Fitting a minibinder to a Nocardia DUF4873 protein

A tryptophan sits beside a proline on one loop of our target, a DUF4873 domain-containing protein from Nocardia. Next to it run strands bearing arginines, acidic residues and a tyrosine. The binder is a helical minibinder of 94 residues. All the structures and binding verdicts here come from prediction, and none has been measured.

Target: MRRHGRPKPHHFDITVAADRHPDHDYTGPAVLDLPGAEYSVLATLTGHLDPIDGRYHWYGRLDPTETTTLPEPTRASAFLVLPGREPAAAHLTERDPWGNLRVTGIGTPPFALEA

Starting binder: GRISYKELLDLIKDSYDEAMAYRDFFLSQGEEEAARRNAEKAYRLAGLDKEVKRAGARVSPEELRRFVREFRRIAEEASEANERVLEELLRRRQ

Co-folded model of the target and the binder:
């Protein structure tokens, strides 16, 4: 049932997920591209097709790497680029309690969609 | 199944991100009460993270299990309400 048309993750089933299976569409290196600067980050991203507007929505967090600090949240145009993929338009909204940068987007996500 | 200290911290962070996604979505839809419920969930998850870290990686297995139970309780908050609000929004827009 879960993989046959129910969008994830509108709810979180910790009994299964707590058995060590991360429920993310992408976890890995990325480049955050801002006007005049690029930042190497570690991205943890999740997305879904929104039944309300019919568009793909995605969100996640950007962690610093050992060599890169994170920029402050900004309303400037931002793009998130995964290895070997086209840039995806992104919004930087806020820092989370862990100091990571929250990122969101609507439309084509930066990661490959599962068939 | 029993999860580790590190796995619990990871789950808390993931649940926080999800709650914030619901908050943002409901704000965009004008659903202020639903957004506030999810923001409160996120706040409680951040608070739990601090308590788990205060206990530290050497936390006893018994205390870790208590943290896991509290996490499960917080993670399930707003879940039914979120589904109901989403269903109502779908009906009104379809």
């Amino acid at each position: 049932m879960r993989r046959h048309g129910r969008p994830k993750p509108h709810h979180f089933d910790i009994t299964v997920a707590a058995d060590r299976h991360p429920d993310h569409d992408y976890t890995g290196p990325a480049v955050l591209d801002l006007p005049g600067a690029e930042y190497s980050v570690l991205a943890t991203l999740t997305g879904h097709l929104d039944p309300i507007d019919g568009r793909y929505h995605w969100y996640g967090r950007l962690d610093p790497t050992e060599t890169t600090t994170l920029p402050e949240p900004t309303r400037a145009s931002a793009f998130l680029v995964l290895p070997g993929r086209e840039p995806a338009a992104a919004h930087l909204t806020e820092r989370d309690p862990w100091g990571n940068l929250r990122v969101t987007g609507i439309g084509t996500p930066p990661f490959a969609l599962e068939a | 199944g029993r999860i580790s200290y590190k796995e619990l911290l990871d789950l808390i962070k993931d649940s926080y991100d999800e709650a914030m996604a619901y908050r943002d979505f409901f704000l965009s839809q004008g659903e202020e009460e639903a957004a506030r419920r999810n923001a409160e969930k996120a706040y409680r998850l951040a608070g739990l993270d601090k308590e788990v870290k205060r206990a530290g990686a050497r936390v006893s297995p018994e205390e870790l299990r208590r943290f896991v139970r509290e996490f499960r309780r917080i993670a399930e908050e707003a879940s039914e309400a979120n589904e109901r609000v989403l269903e109502e929004l779908l009906r009104r827009r379809q």

The binder lays its first helix across the site, with support from the second and fourth. Each step makes a few swaps in the parent sequence, the best design so far. Target residues are always labelled as such, and all others are the binder's.

Step 1. Hypothetically, would A21K and Y22R make predicted binding worse or better?

Result: Much worse. In the first helix, A21 rests against target Y59, while Y22 grazes target H11. The variant cannot be placed reliably, so its contacts are unknown. A long lysine may not fit where alanine does. The parent stays.

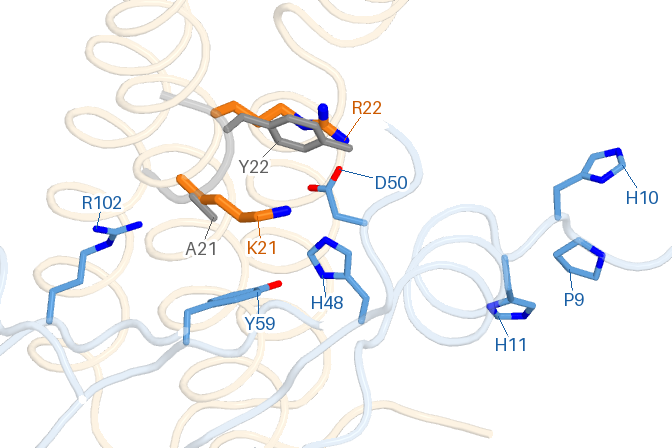
A21K and Y22R near target H11, D50 and Y59, with old side chains gray, new ones orange and target residues blue. Only one of the repeated predictions is pictured each time, with dashes for its possible hydrogen bonds; the discussion ignores those that don't recur across predictions.

Step 2. Do Y16E, A21G and K53E hurt or help predicted binding?

Result: They hurt badly, and again no dependable complex emerges. Y16 normally lies against target D96, P97 and W98, so glutamate would trade an aromatic surface for a negative charge beside an acid. Glycine strips away the methyl that meets target Y59 and may loosen the helix. K53, in the second helix, only brushes target W98.

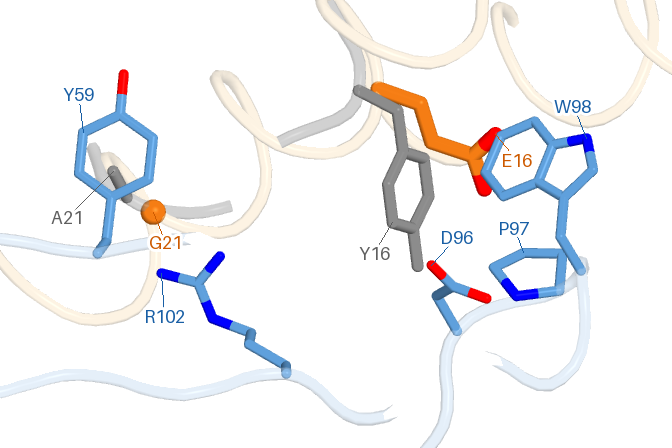
Y16E and A21G, laid onto the earlier design's pose, near target Y59, D96, P97 and W98.

Step 3. True or false: K13R and L89W change predicted binding very little?

Result: False; it deteriorates sharply. Like lysine, R13 lies against target R61 and W98, keeping a positive charge beside another. W89, in the fourth helix, makes fuller contact with target I52 and reaches target P51, but the binder moves and L90 loses target I52. The bulky ring may displace its neighbor.

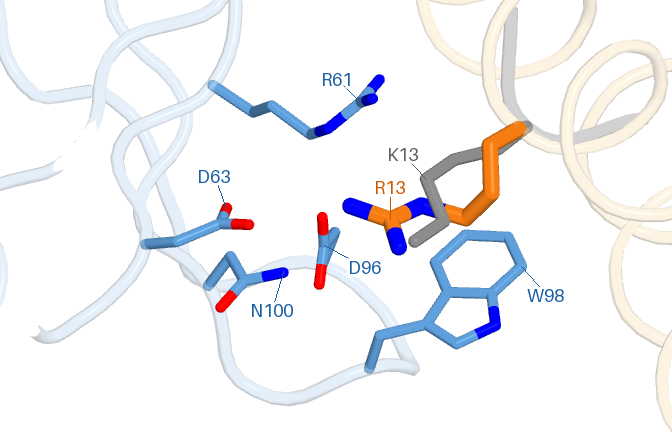
K13R among target R61, D63, D96 and W98.

Step 4. Briefly, what do L11E, D17E and Q29Y do to predicted binding?

Result: No real effect, so the parent stays. Position 11 leaves target F12 and A18 and hydrogen-bonds to target H21. E17 keeps the salt bridge to target R61 but loses target Y59. Y29 hydrogen-bonds to target D50 and leans on target I52, which glutamine hardly reached. Gains and losses may cancel.

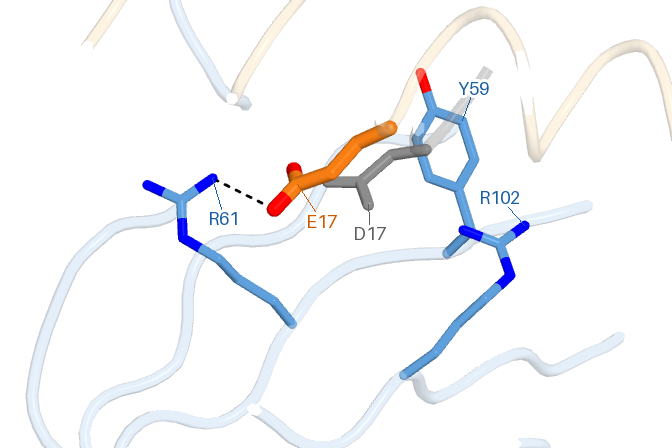
D17E beside target Y59, R61 and R102.

Step 5. So if we introduce L11M and F25Y, does predicted binding go down?

Result: No, it goes up, and this becomes the parent sequence. Y25 keeps phenylalanine's contacts with target D50 and I52, adds target F12 and H57, and hydrogen-bonds to target D50. Tyrosine plausibly suits a patch that mixes greasy groups with an acid. However, position 11 also moves from target F12 and A18 to target H21, and the repositioned binder pairs R72 with target D19, so credit cannot be assigned.

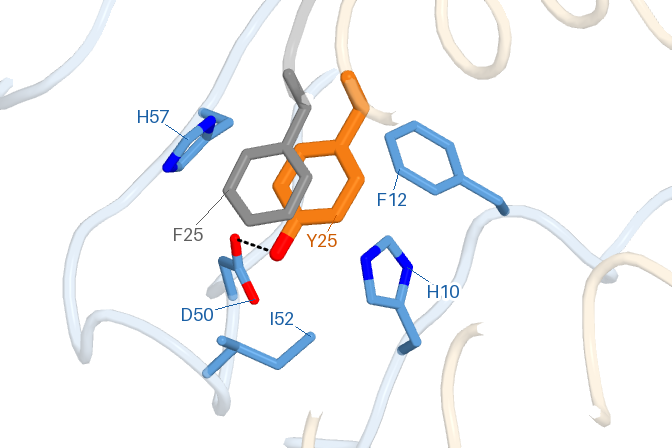
F25Y among target F12, D50, I52 and H57.

Step 6. What is the predicted effect of D24L and L89F?

Result: Negative, and strongly so. No trustworthy placement is found. D24 sits near the like-charged target E94 but forms a salt bridge with target R102, which leucine cannot do. F89 puts a larger group where leucine meets target I52. Either could be responsible, and neither is kept.

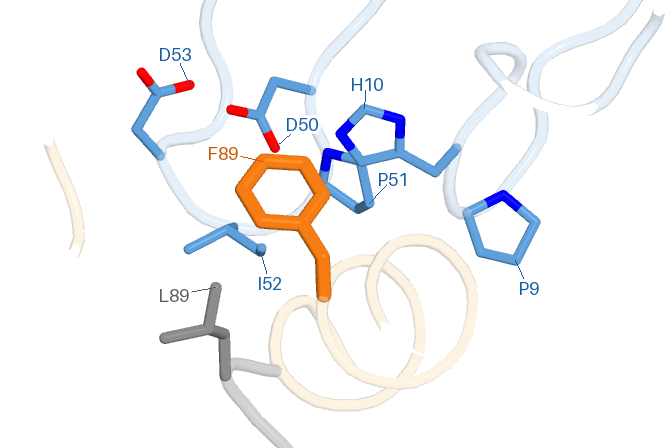
L89F, laid onto the earlier design's pose, near target P51, I52 and D53.

Step 7. Hypothetically, would Y22N and R93Y make predicted binding worse or better?

Result: Neither, and the parent stands. In this parent, Y22 touches target F12 and hydrogen-bonds to its backbone, whereas asparagine scarcely reaches it. Y93 stays against target I52 but gives up arginine's bond to that backbone and its contact with target D53. Y25 also loses target I52 and H57 as the binder shifts. These contacts appear dispensable.

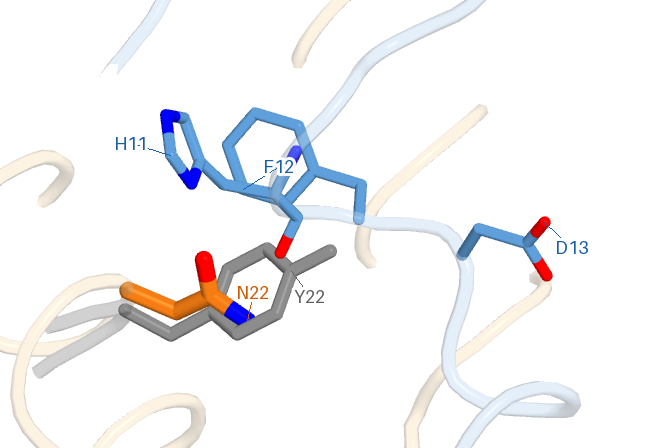
Y22N beside target H11, F12 and D13.

Step 8. Do K13M, Y22F and Q29Y hurt or help predicted binding?

Result: They help, and all three enter the parent sequence. M13 still lies against target R61 and W98, now without a repelling charge. F22 keeps target F12 but drops the backbone bond. Y29 reaches target D50 and I52, while a shift costs Y25 its contact with target I52 and R72 its salt bridge. Removing the repulsion is an attractive explanation, since Y29 made the same contacts in step 4 without a net gain, but no swap is tested alone.

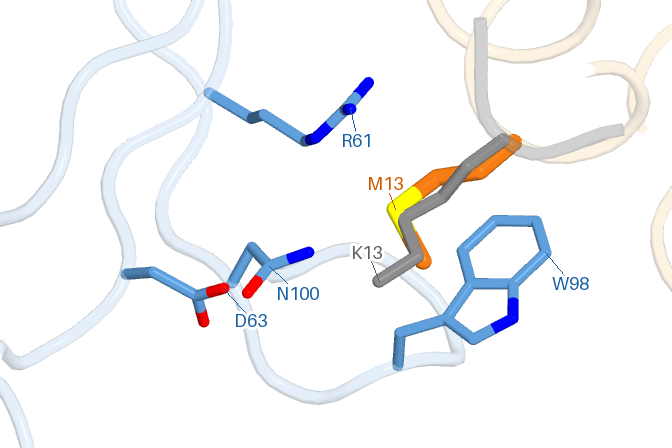
K13M next to target R61, D63 and W98.

Step 9. True or false: M13W and D17L change predicted binding very little?

Result: False; it deteriorates greatly. W13 keeps target R61 and W98 and adds target D63. L17 touches target Y59 and G60 but cannot replace aspartate's salt bridge to target R61, and a backbone hydrogen bond with target R102 disappears. D14 loses its own bridge to target R61 as the binder moves. Extra nonpolar contact seems poor compensation for leaving that arginine without these partners.

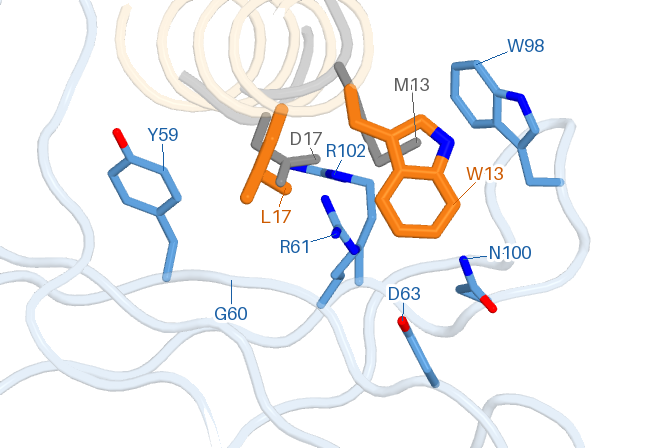
D17L and M13W around target Y59, G60, R61, D63 and W98.

Step 10. Briefly, what do D14T, D17L and L89N do to predicted binding?

Result: They impair it severely. T14 still hydrogen-bonds to target H24 and adds the backbone of target P22, but both acids that paired with target R61 are gone. The binder adopts a different placement, with L17 against target G60 and N89 away from target I52. This again suggests that the salt bridges hold the first helix in register.

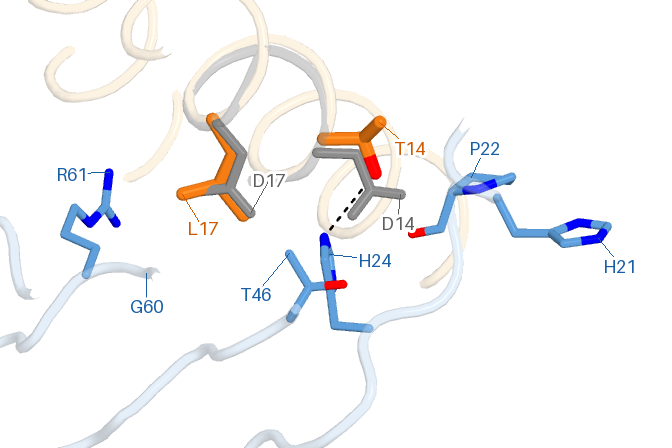
D14T and D17L, with the old binder laid onto the new pose, near target P22, H24, G60 and R61.

Step 11. So if we introduce Y16W, F22N and E83R, does predicted binding go down?

Result: No, it holds about steady, and the parent stays. W16 preserves tyrosine's contacts with target D96, P97 and W98 and adds target R102, though A46 slips off target P97. Position 22 trades target F12 for target I14, and position 83 remains at the fringe. Either large ring seems acceptable at position 16.

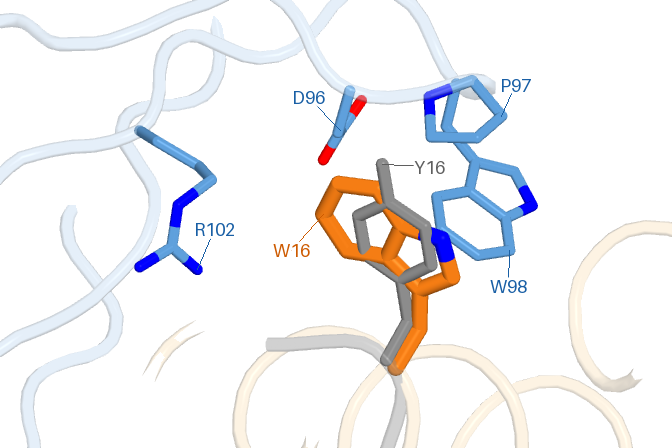
Y16W against target D96, P97, W98 and R102.

Step 12. What is the predicted effect of R23D, D49E and E80R?

Result: Negative, by a wide margin. R23 forms a salt bridge with target E94, despite the nearby target R102, while D23 holds on to nothing. In the second helix, E49 hydrogen-bonds to target W98 as aspartate did, and position 80 has no lasting contact either way. The lost bridge is the likeliest cause.

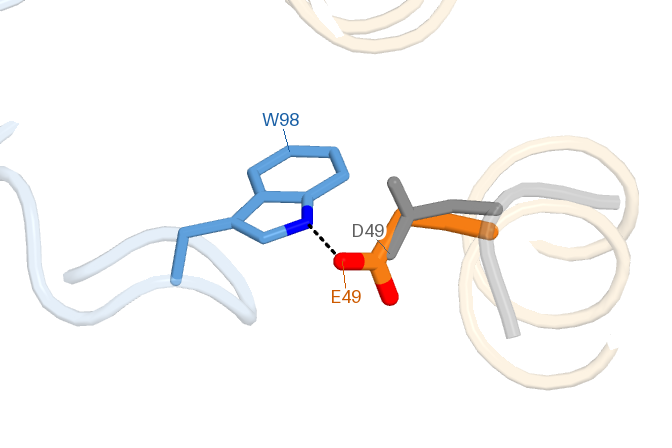
D49E beside target W98.

Step 13. Hypothetically, would M13G, E87D and L90Q make predicted binding worse or better?

Result: Much worse. Glycine leaves target R61 and W98 almost untouched at position 13. Q90 keeps target P51 and hydrogen-bonds to target R6, but loses leucine's hold on target I52. Position 87 stays clear of the target. Thinner nonpolar contact at both ends of the site probably outweighs the new bond.

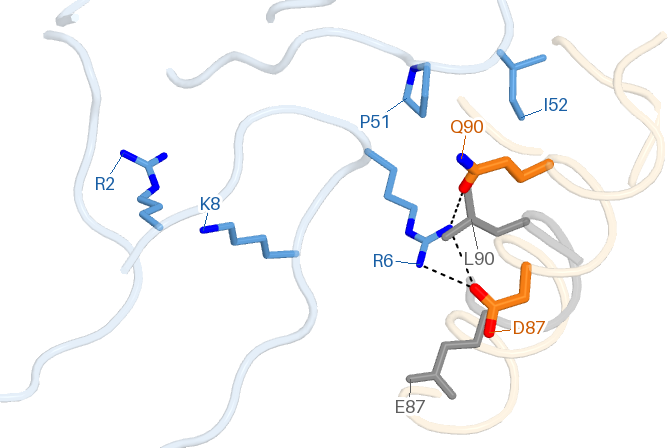
L90Q and E87D near target R6, K8, P51 and I52.

Step 14. Do D17E, E18Y and D24Y hurt or help predicted binding?

Result: They hurt considerably. Y18 escapes the like charge of target D13 and meets target T46. Y24 hydrogen-bonds to target E94 and touches target R102, but the salt bridge there is gone. E17 now only skims target R61. Because D17E keeps its bridge in step 4, where predicted binding holds, the trouble may lie in the combination, which unpairs both acids from their arginines.

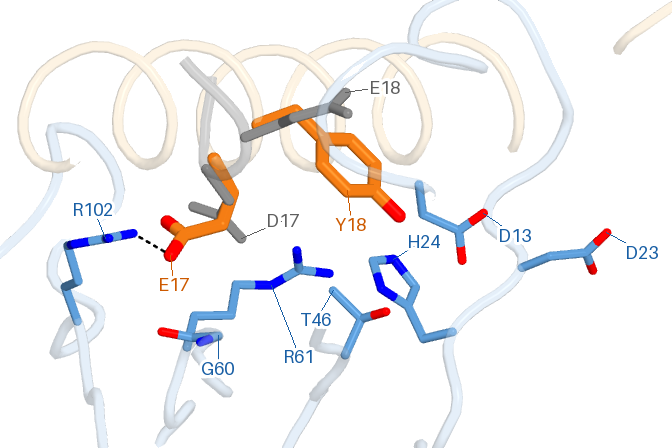
D17E and E18Y near target D13, T46, R61 and R102.

Step 15. True or false: E80M and E87R change predicted binding very little?

Result: True, and the parent stays. The binder shifts, but neither fourth-helix position holds a persistent contact before or after, which probably explains why even a charge reversal is tolerated.

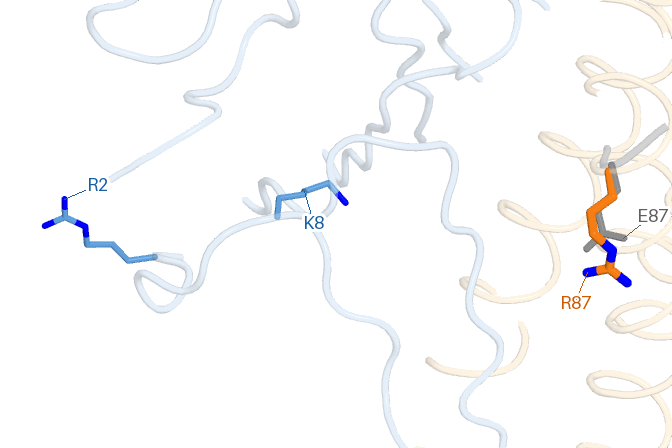
E87R with target R2 and K8.

Step 16. Briefly, what do M11L, F22A and Y25F do to predicted binding?

Result: No appreciable effect, so none is kept. L11 only grazes target A18 and R20, where methionine rested on target R20 and H21. A22 still touches target F12. F25 loses the hydrogen bond to target D50 but stays against it and target F12, and gains target I52. Undoing step 5 thus costs little here, perhaps because this parent has Y29 to bond with target D50.

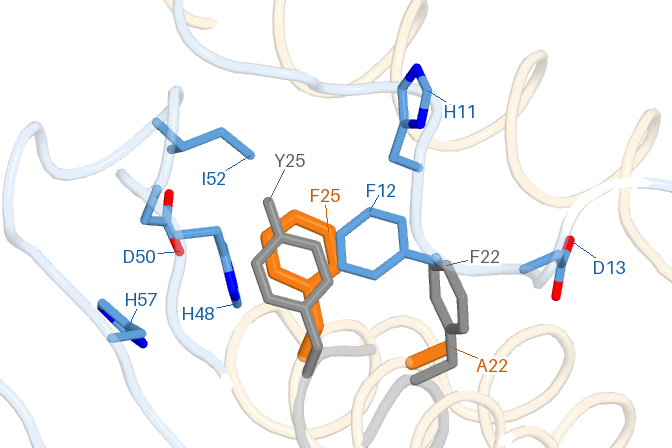
Y25F and F22A near target F12, D50 and I52.

Step 17. So if we introduce F22N, E87R and R93Y, does predicted binding go down?

Result: No, it holds roughly steady, and the parent stays. N22 lets go of target F12, and position 87 remains out of contact. Y93 keeps target I52 but loses arginine's hydrogen bonds to the backbone of target P51 and I52. As in step 7, positions 22 and 93 look forgiving.

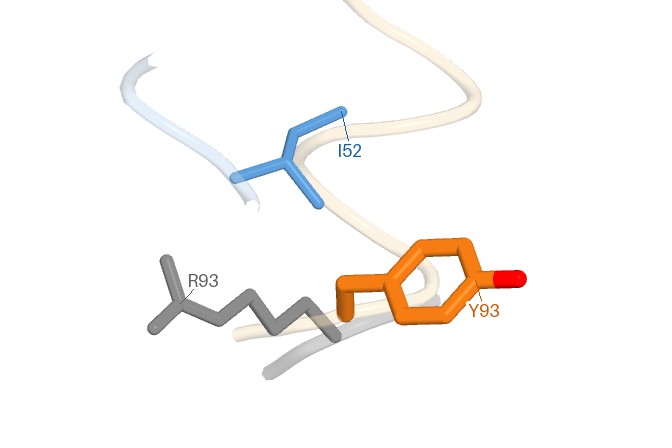
R93Y beside target I52, with the old binder laid onto the new pose.

The best design overall comes from step 8 and carries L11M, K13M, Y22F, F25Y and Q29Y. Its interface is modelled with confidence, and it is predicted to bind far better than the starting binder.

Final binder: GRISYKELLDMIMDSYDEAMAFRDYFLSYGEEEAARRNAEKAYRLAGLDKEVKRAGARVSPEELRRFVREFRRIAEEASEANERVLEELLRRRQ

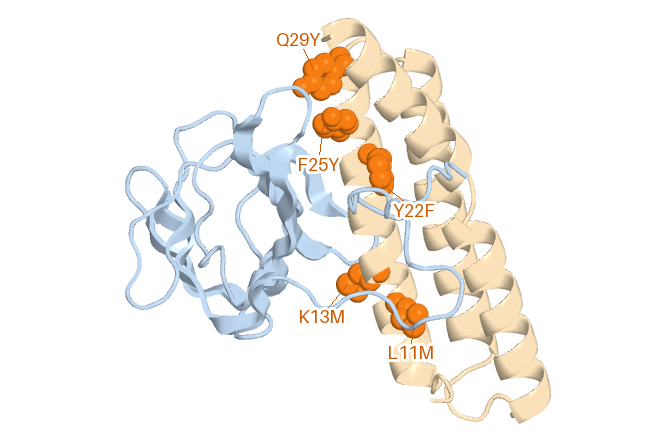
The whole final complex, with the target pale blue, the binder pale orange and side chains that differ from the start as orange spheres.

What does this target want? Since swaps come in groups, the lessons are inferences. The predictions favor a first helix that answers the charges on the target's strands: acids at 14 and 17 for target R61, aspartate at 24 for target R102, and arginine at 23 for target E94. Around target W98, they favor neutral, flexible methionine at 13 and a large aromatic at 16, with D49 supplying a hydrogen bond. Alanine at 21 fits against target Y59.

At the other end, the predictions favor an aromatic at 25 and tyrosine at 29 near target D50, with leucines at 86, 89 and 90 covering target I52. Positions 11, 22, 80, 83, 87 and 93 appear more permissive. They argue against breaking the salt bridges, putting glycine at 13 or 21, charging 16 or 21, crowding 13 or 89, and making 89 or 90 polar.